# Editing a nanobody against a ubiquitin-like domain-containing protein

Target, a ubiquitin-like domain-containing protein: MILVDIYVPSFDKEYDFHLDEKTPISILLEEITEMISQKEQCDMKGNLSELMLCSYESREILTNTKTLKECNVITGSRLLLL

Starting nanobody, numbered sequentially along the chain: QVQLVESGGGLVQAGGSLRLSCAASGRVLNSKVQGWFRQAPGKEREFVAAIVLKDDDTYYADSVKGRFTISRDNAKNTVYLQMNSLKPEDTAVYYCAARPFVDPLKGPGLYRYWGQGTQVTVSS

The two are predicted to dock like this:
Amino acid sequence: MILVDIYVPSFDKEYDFHLDEKTPISILLEEITEMISQKEQCDMKGNLSELMLCSYESREILTNTKTLKECNVITGSRLLLL
Amino acid sequence: QVQLVESGGGLVQAGGSLRLSCAASGRVLNSKVQGWFRQAPGKEREFVAAIVLKDDDTYYADSVKGRFTISRDNAKNTVYLQMNSLKPEDTAVYYCAARPFVDPLKGPGLYRYWGQGTQVTVSS
């Protein structure tokens, strides 16, 4: 488990997540959207295949079929949900 | 209802330039992220560029970095894609996309809305 900060521009909010760095990012996106839905008390639906997780610092798009570990994401990393 | 209108596509020789425009109206006027995707024949739609409208932070696919520039004119509700040093492999239908803050018909969500697309053809 690693602790990351995810900025969601659509909501103009940052969220802290404890995420399994060994889980594929495509699966993490499902978990992230579900947790945000609970925090915002809204049904946060959309096409999950269109979401992209990005590194805030490097401006790189993280490949959905990789893990956070394979993308060298560590605790304290700042991510962005596009 | 949701209106994203692309323009500026066409036929251009390799090495040339085009500027695409995407005019937003309706519920996409409150968008926080706008961008461009493209789809070549027989391929899946791929990300090209995005701009975060709060701070103008930009993101690019590796295949277009250094050649394409996304920008905006907030007064006209228009986002641009300046495409330089065009290559035949850039040939595709280019789609404008936006992610509004709240969809008045669907409520809050992570919806991405699409224009109808504009053809870009780069000849050798």

Every structure and binding outcome here comes from computation rather than experiment.

1. R99K gives a predicted interface that is likely worse than that of the parent sequence. R99, in CDR3, packs against target L82 and hydrogen-bonds to its backbone. Lysine keeps the charge, but the variant has no reliable pose to show what goes missing, so arginine stays.

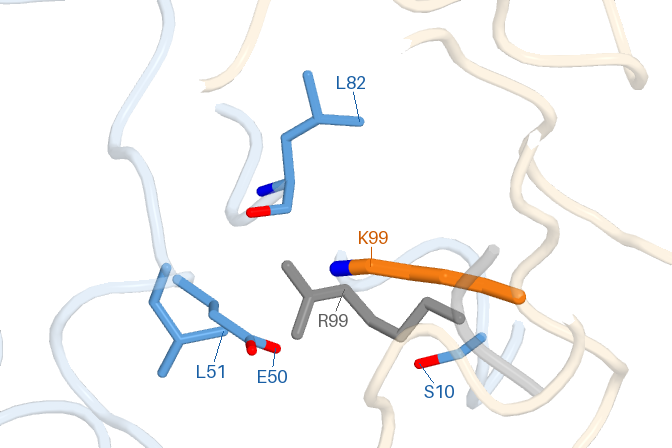
R99K near target S10, E50, L51 and L82, with the old side chain in gray, the new one in orange and target residues in blue. Throughout, dashed lines are the polar contacts of just the one model drawn; the description keeps to bonds found in a majority of the models.

2. Y59F is predicted to be beneficial. The CDR2 tyrosine lies against target C54, R59, L80 and L82. Phenylalanine trades L82 for Y56, while binder F47 and A50 take up L82. Binder K32 also gains target D12, and L110 loses target F11. Shedding the hydroxyl probably suits this largely nonpolar patch, and the edit enters the parent sequence.

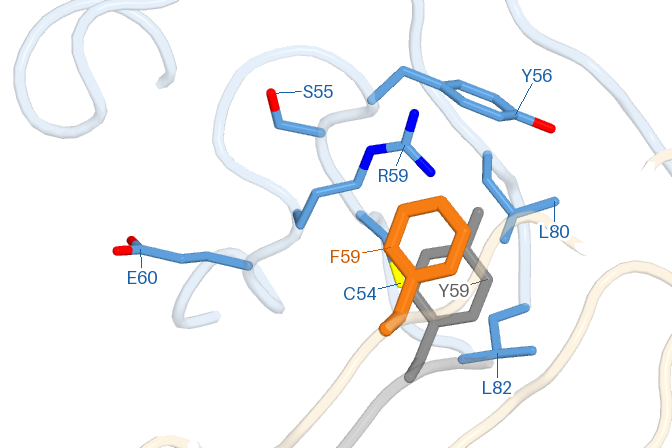
Y59F beside target C54, Y56, R59, L80 and L82.

3. F59K makes for a much worse predicted binder and is dropped. No dependable pose emerges. Presumably the patch around target C54, Y56 and L80 misses the ring, and a positive charge is unwelcome beside target R59.

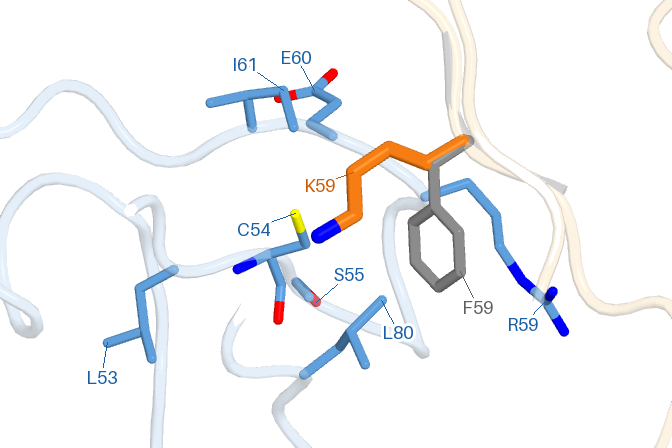
F59K laid onto the earlier design's pose, with target C54, R59, E60 and L80.

4. V33F with F59L is probably a far worse binder, and neither edit is kept. V33, in CDR1, normally rests on target P9 and L82, but this design cannot be placed with confidence. A ring at 33 may be too bulky, or leucine may cover less of the patch that F59 fills; the pair cannot tell us which.

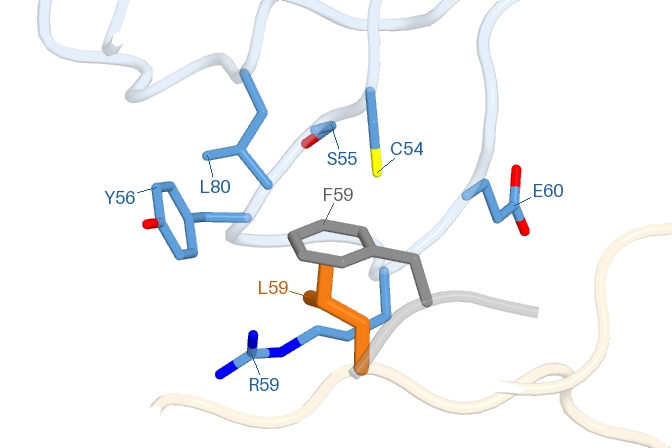
F59L with target C54, Y56, R59 and L80.

5. D57F with L110M is predicted to be binding-neutral. In CDR2, F57 still lies against target Y56 and R59 but gives up the aspartate's salt bridge to R59. In CDR3, M110 keeps target M44, exchanges L51 for S10 and loses the backbone hydrogen bond with K45. The effects may be small or may cancel, and the parent sequence stands.

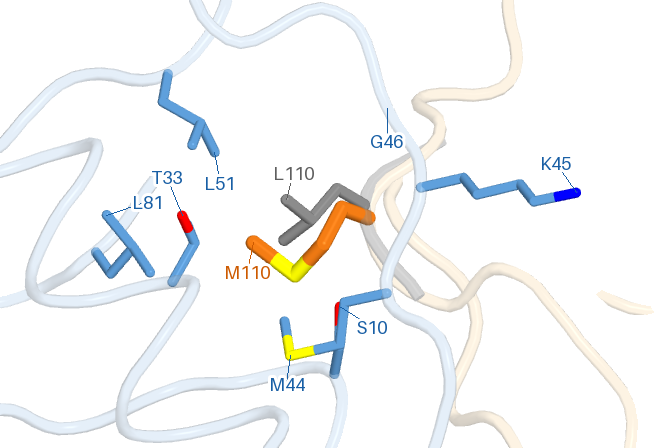
L110M among target S10, M44, K45 and L51.

6. The P100S variant is expected to bind more weakly than the parent sequence and is set aside. Proline and serine both only graze target S10, but binder G109 loses a backbone hydrogen bond to that residue. This suggests that proline works indirectly, by restraining the shape of CDR3.

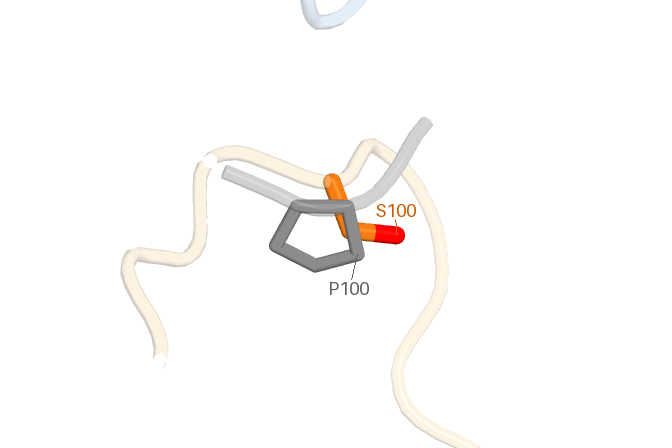
P100S, with no target residue near enough to draw.

7. P100Q with P104I gives a predicted interface that is likely far worse than the parent's, so both prolines stay. P100 only brushes target S10 and P104 has no steady contact, yet without them there is no convincing pose. A loosened CDR3 is a plausible cause, though the two edits cannot be separated.

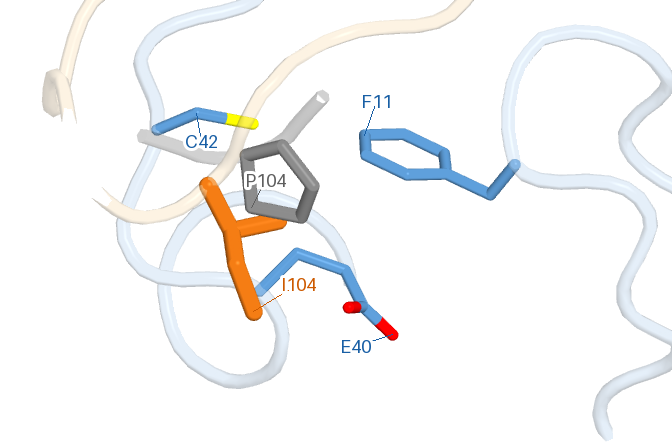
P104I near target F11, E40 and C42.

8. R99K, now on the parent sequence carrying F59, comes out as inconsequential in the prediction and is not adopted. Lysine keeps the hydrogen bond to the backbone of target L82 and adds packing there, while binder P104 and P108 reach target E40 and K45. The same edit fared worse in design 1, so its cost seems to depend on the rest of the interface.

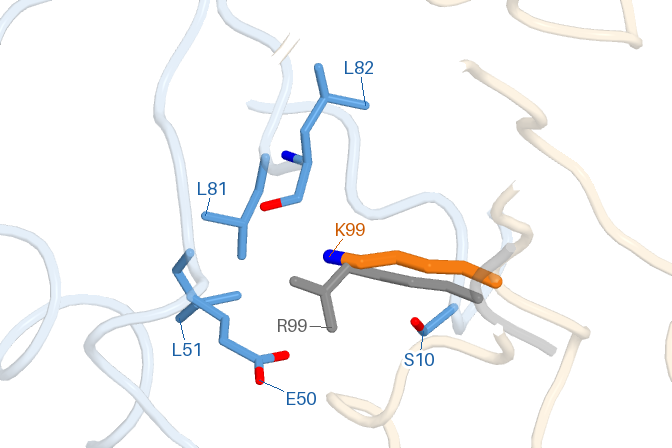
R99K with target E50, L51, L81 and L82.

9. K32S leaves predicted binding essentially unchanged. The CDR1 lysine packs against target P9 and D12, whereas serine reaches only P9. The lysine's contact with D12 apparently adds little, but removing it gains nothing, and K32 remains.

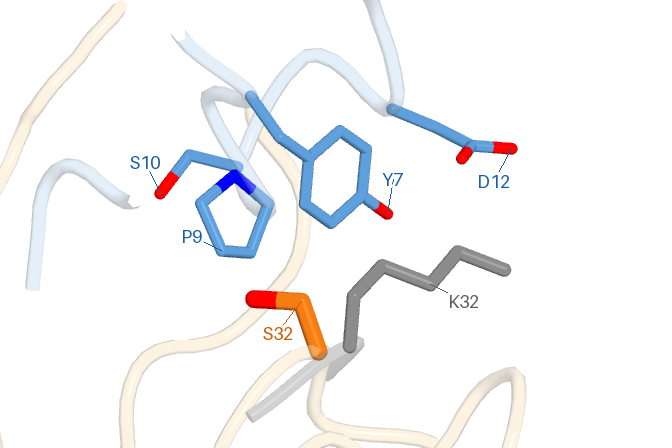
K32S beside target Y7, P9, S10 and D12.

10. V102M is probably a neutral change and is not carried forward. Both CDR3 residues make a backbone-to-backbone hydrogen bond with target S10, which needs no particular side chain. Methionine adds packing on S10 and F11, perhaps offset by the cost of ordering a flexible side chain.

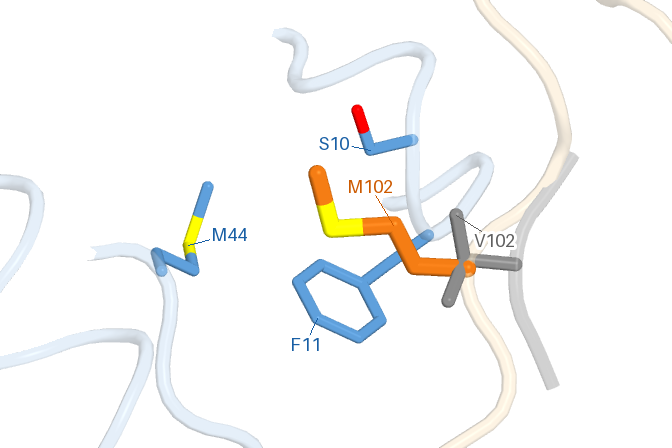
V102M with target S10, F11 and M44.

11. K32W is a large predicted loss for binding and is discarded. The lysine's contacts with target P9 and D12 give way to a complex with no trustworthy pose. Since serine is tolerated, the bulk of the indole is a likelier problem than the missing charge.

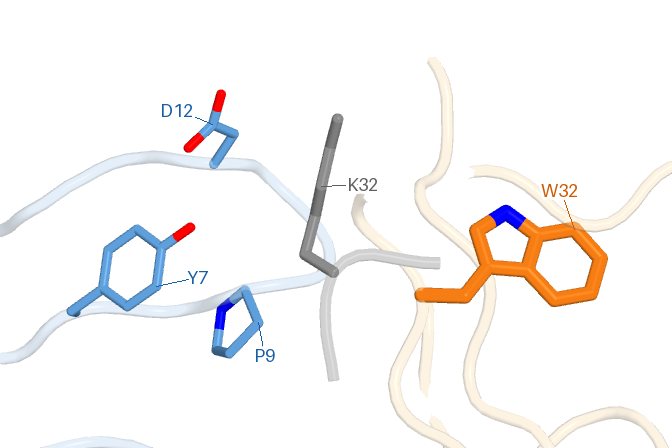
K32W near target Y7, P9 and D12.

12. The F101Y variant is predicted to bind no differently from the parent sequence, which is retained. Either CDR3 ring lies against target F11 and D12, so the hydroxyl seems neither useful nor obstructive. Further off, framework K65 gains a contact with target E60, to no evident benefit.

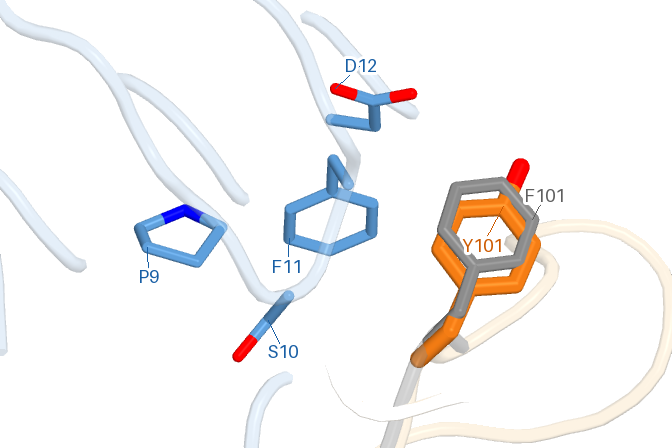
F101Y against target P9, S10, F11 and D12.

13. P100L yields a modelled interface that is likely much worse than the parent's, and proline stays. Leucine loses even the glancing contact with target S10. Elsewhere, binder K32 leaves target D12, A50 leaves target L82, and R99 loses its hydrogen bond to the L82 backbone. Such scattered losses again suggest that P100 sets the loop's shape and how the binder sits.

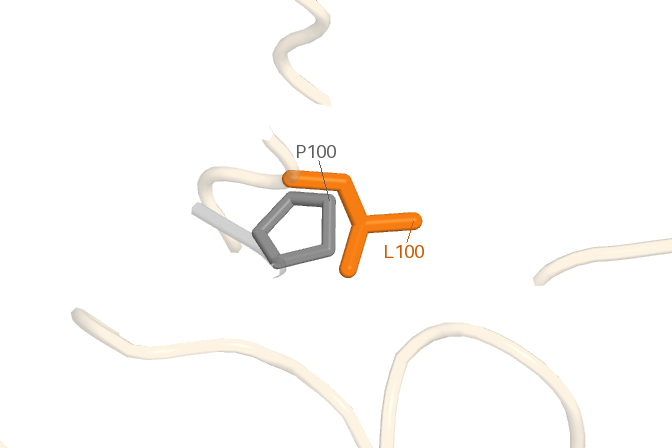
P100L, which has no target residue close enough to be shown.

14. K32R with F101L is predicted to be beneficial, and both edits join the parent sequence. Arginine keeps the packing on target P9 and D12 and adds a salt bridge to D12, while leucine preserves the ring's contacts with F11 and D12. The gain comes despite the loss of two backbone hydrogen bonds, from binder G109 to target S10 and binder L110 to target K45. The salt bridge is an attractive explanation, but neither edit is tested alone.

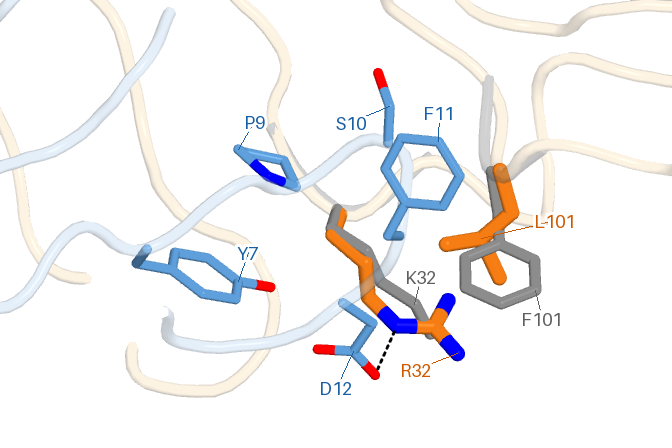
K32R and F101L along target Y7, P9, S10, F11 and D12.

15. P100I with D103S makes for a worse predicted binder and is not kept. Isoleucine skims target S10 as proline does, and neither residue at 103 holds a steady contact, so the contacts do not explain the drop. It fits the other replacements of P100, although D103S may contribute.

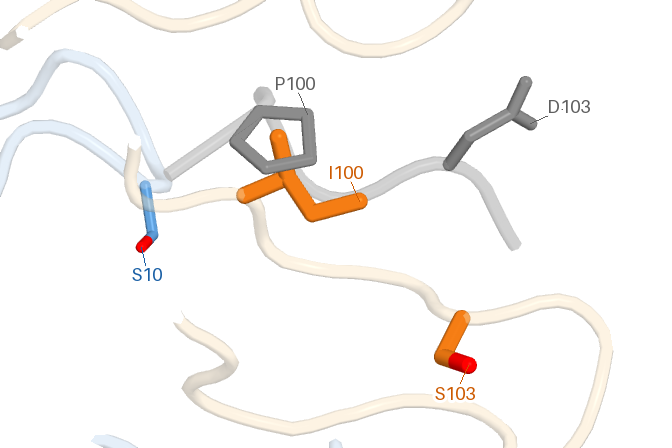
P100I and D103S, with target S10.

16. G109Y is probably neutral for predicted binding, so glycine stays. This CDR3 position goes from no stable contact to packing against target C42, D43 and M44. Binder L110 regains its backbone hydrogen bond with target K45 and packs there, and Y111 picks up target G46. Covering more of this target loop appears to bring little net return.

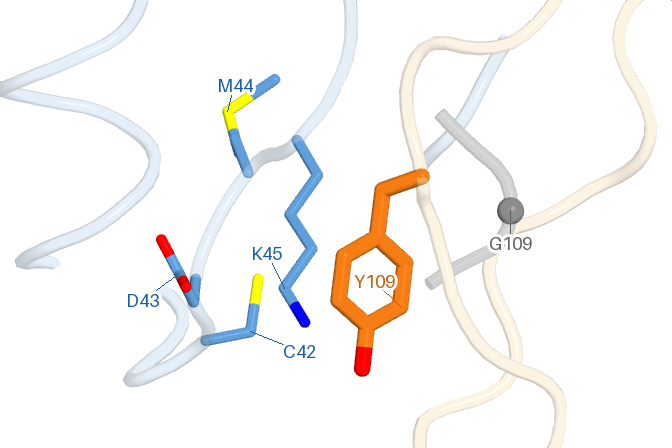
G109Y against target C42, D43, M44 and K45.

17. D57A is a predicted gain for binding and is carried forward. Alanine keeps the packing on target Y56 but gives up all contact with target R59, salt bridge included. Binder D55 now hydrogen-bonds to Y56, and framework D62 no longer sits close to the like charge of target E60. A small residue may let CDR2 settle better, which would fit the lack of a gain with phenylalanine in design 5, though a second edit was present there.

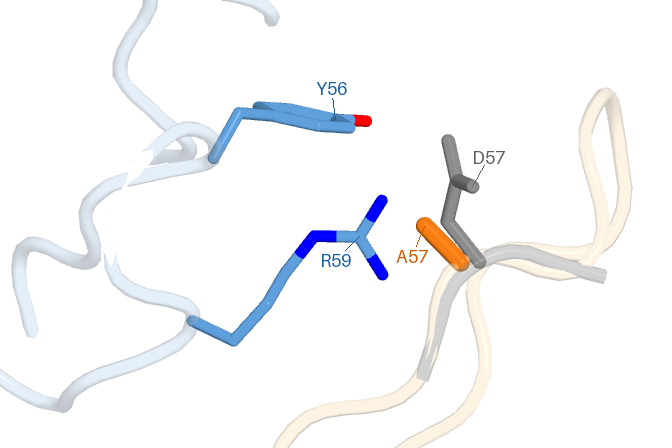
D57A beside target Y56 and R59.

18. The K106P variant is expected to bind about as well as the parent sequence and is not adopted. The CDR3 lysine has no lasting contact, whereas proline meets target C42, and the pose shifts. Binder F59 gains target L82 and K65 forms a salt bridge with target E60, but D62 returns close to that acid. Packing is lost between binder R32 and target D12, binder F37 and target M52, and binder F47 and target L82. These changes seem to balance out.

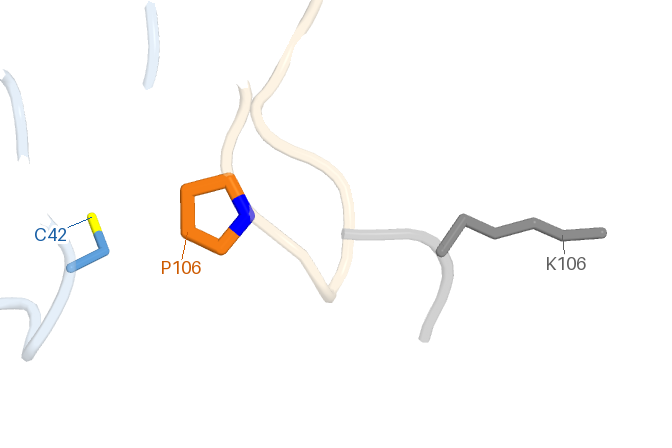
K106P near target C42, with the old binder laid onto the new pose.

The best design overall is design 17, carrying K32R, D57A, Y59F and F101L. It has a confidently modelled interface and is predicted to bind far better than the starting nanobody.

Final sequence: QVQLVESGGGLVQAGGSLRLSCAASGRVLNSRVQGWFRQAPGKEREFVAAIVLKDDATFYADSVKGRFTISRDNAKNTVYLQMNSLKPEDTAVYYCAARPLVDPLKGPGLYRYWGQGTQVTVSS

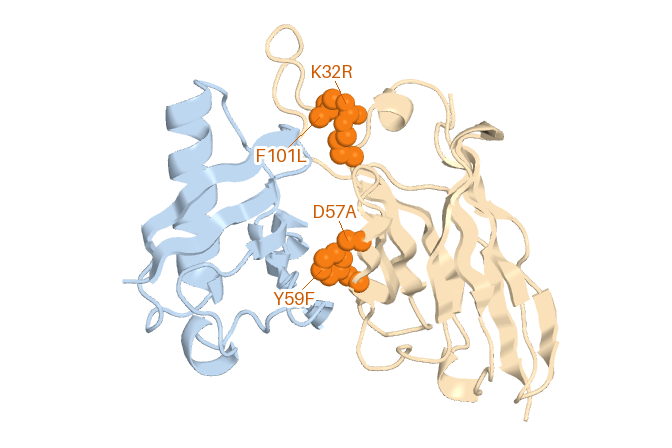
The whole final complex, with the target in pale blue, the binder in pale orange and the side chains that differ from the start as orange spheres.

The predictions favor nonpolar cover for the target's strands. Phenylalanine at binder position 59 is preferred to tyrosine, and strongly to lysine, against target C54, Y56, R59 and L80. Around it, binder V33, F37, F47, A50 and V52 together cover target Y7, P9, M52, I61, L80 and L82. At binder position 57, alanine beside target Y56 does better than an aspartate paired with target R59.

Along the target's S10 to E14 stretch, the favored design pairs binder R32 with D12 and K54 with E14, and lays L101 and V102 against F11. The support for R32 and L101 comes only as a pair. Hydrogen bonds to the target backbone also secure CDR3: binder V102 to S10, R99 to L82, and R112 to E50 and L82.

The models argue for keeping P100, since every design that replaces it fares worse even though it hardly meets the target. They disfavor tryptophan at 32, lysine at 59 and the combination of V33F with F59L, and they show no clear reward for extra packing from binder positions 102, 106 or 109.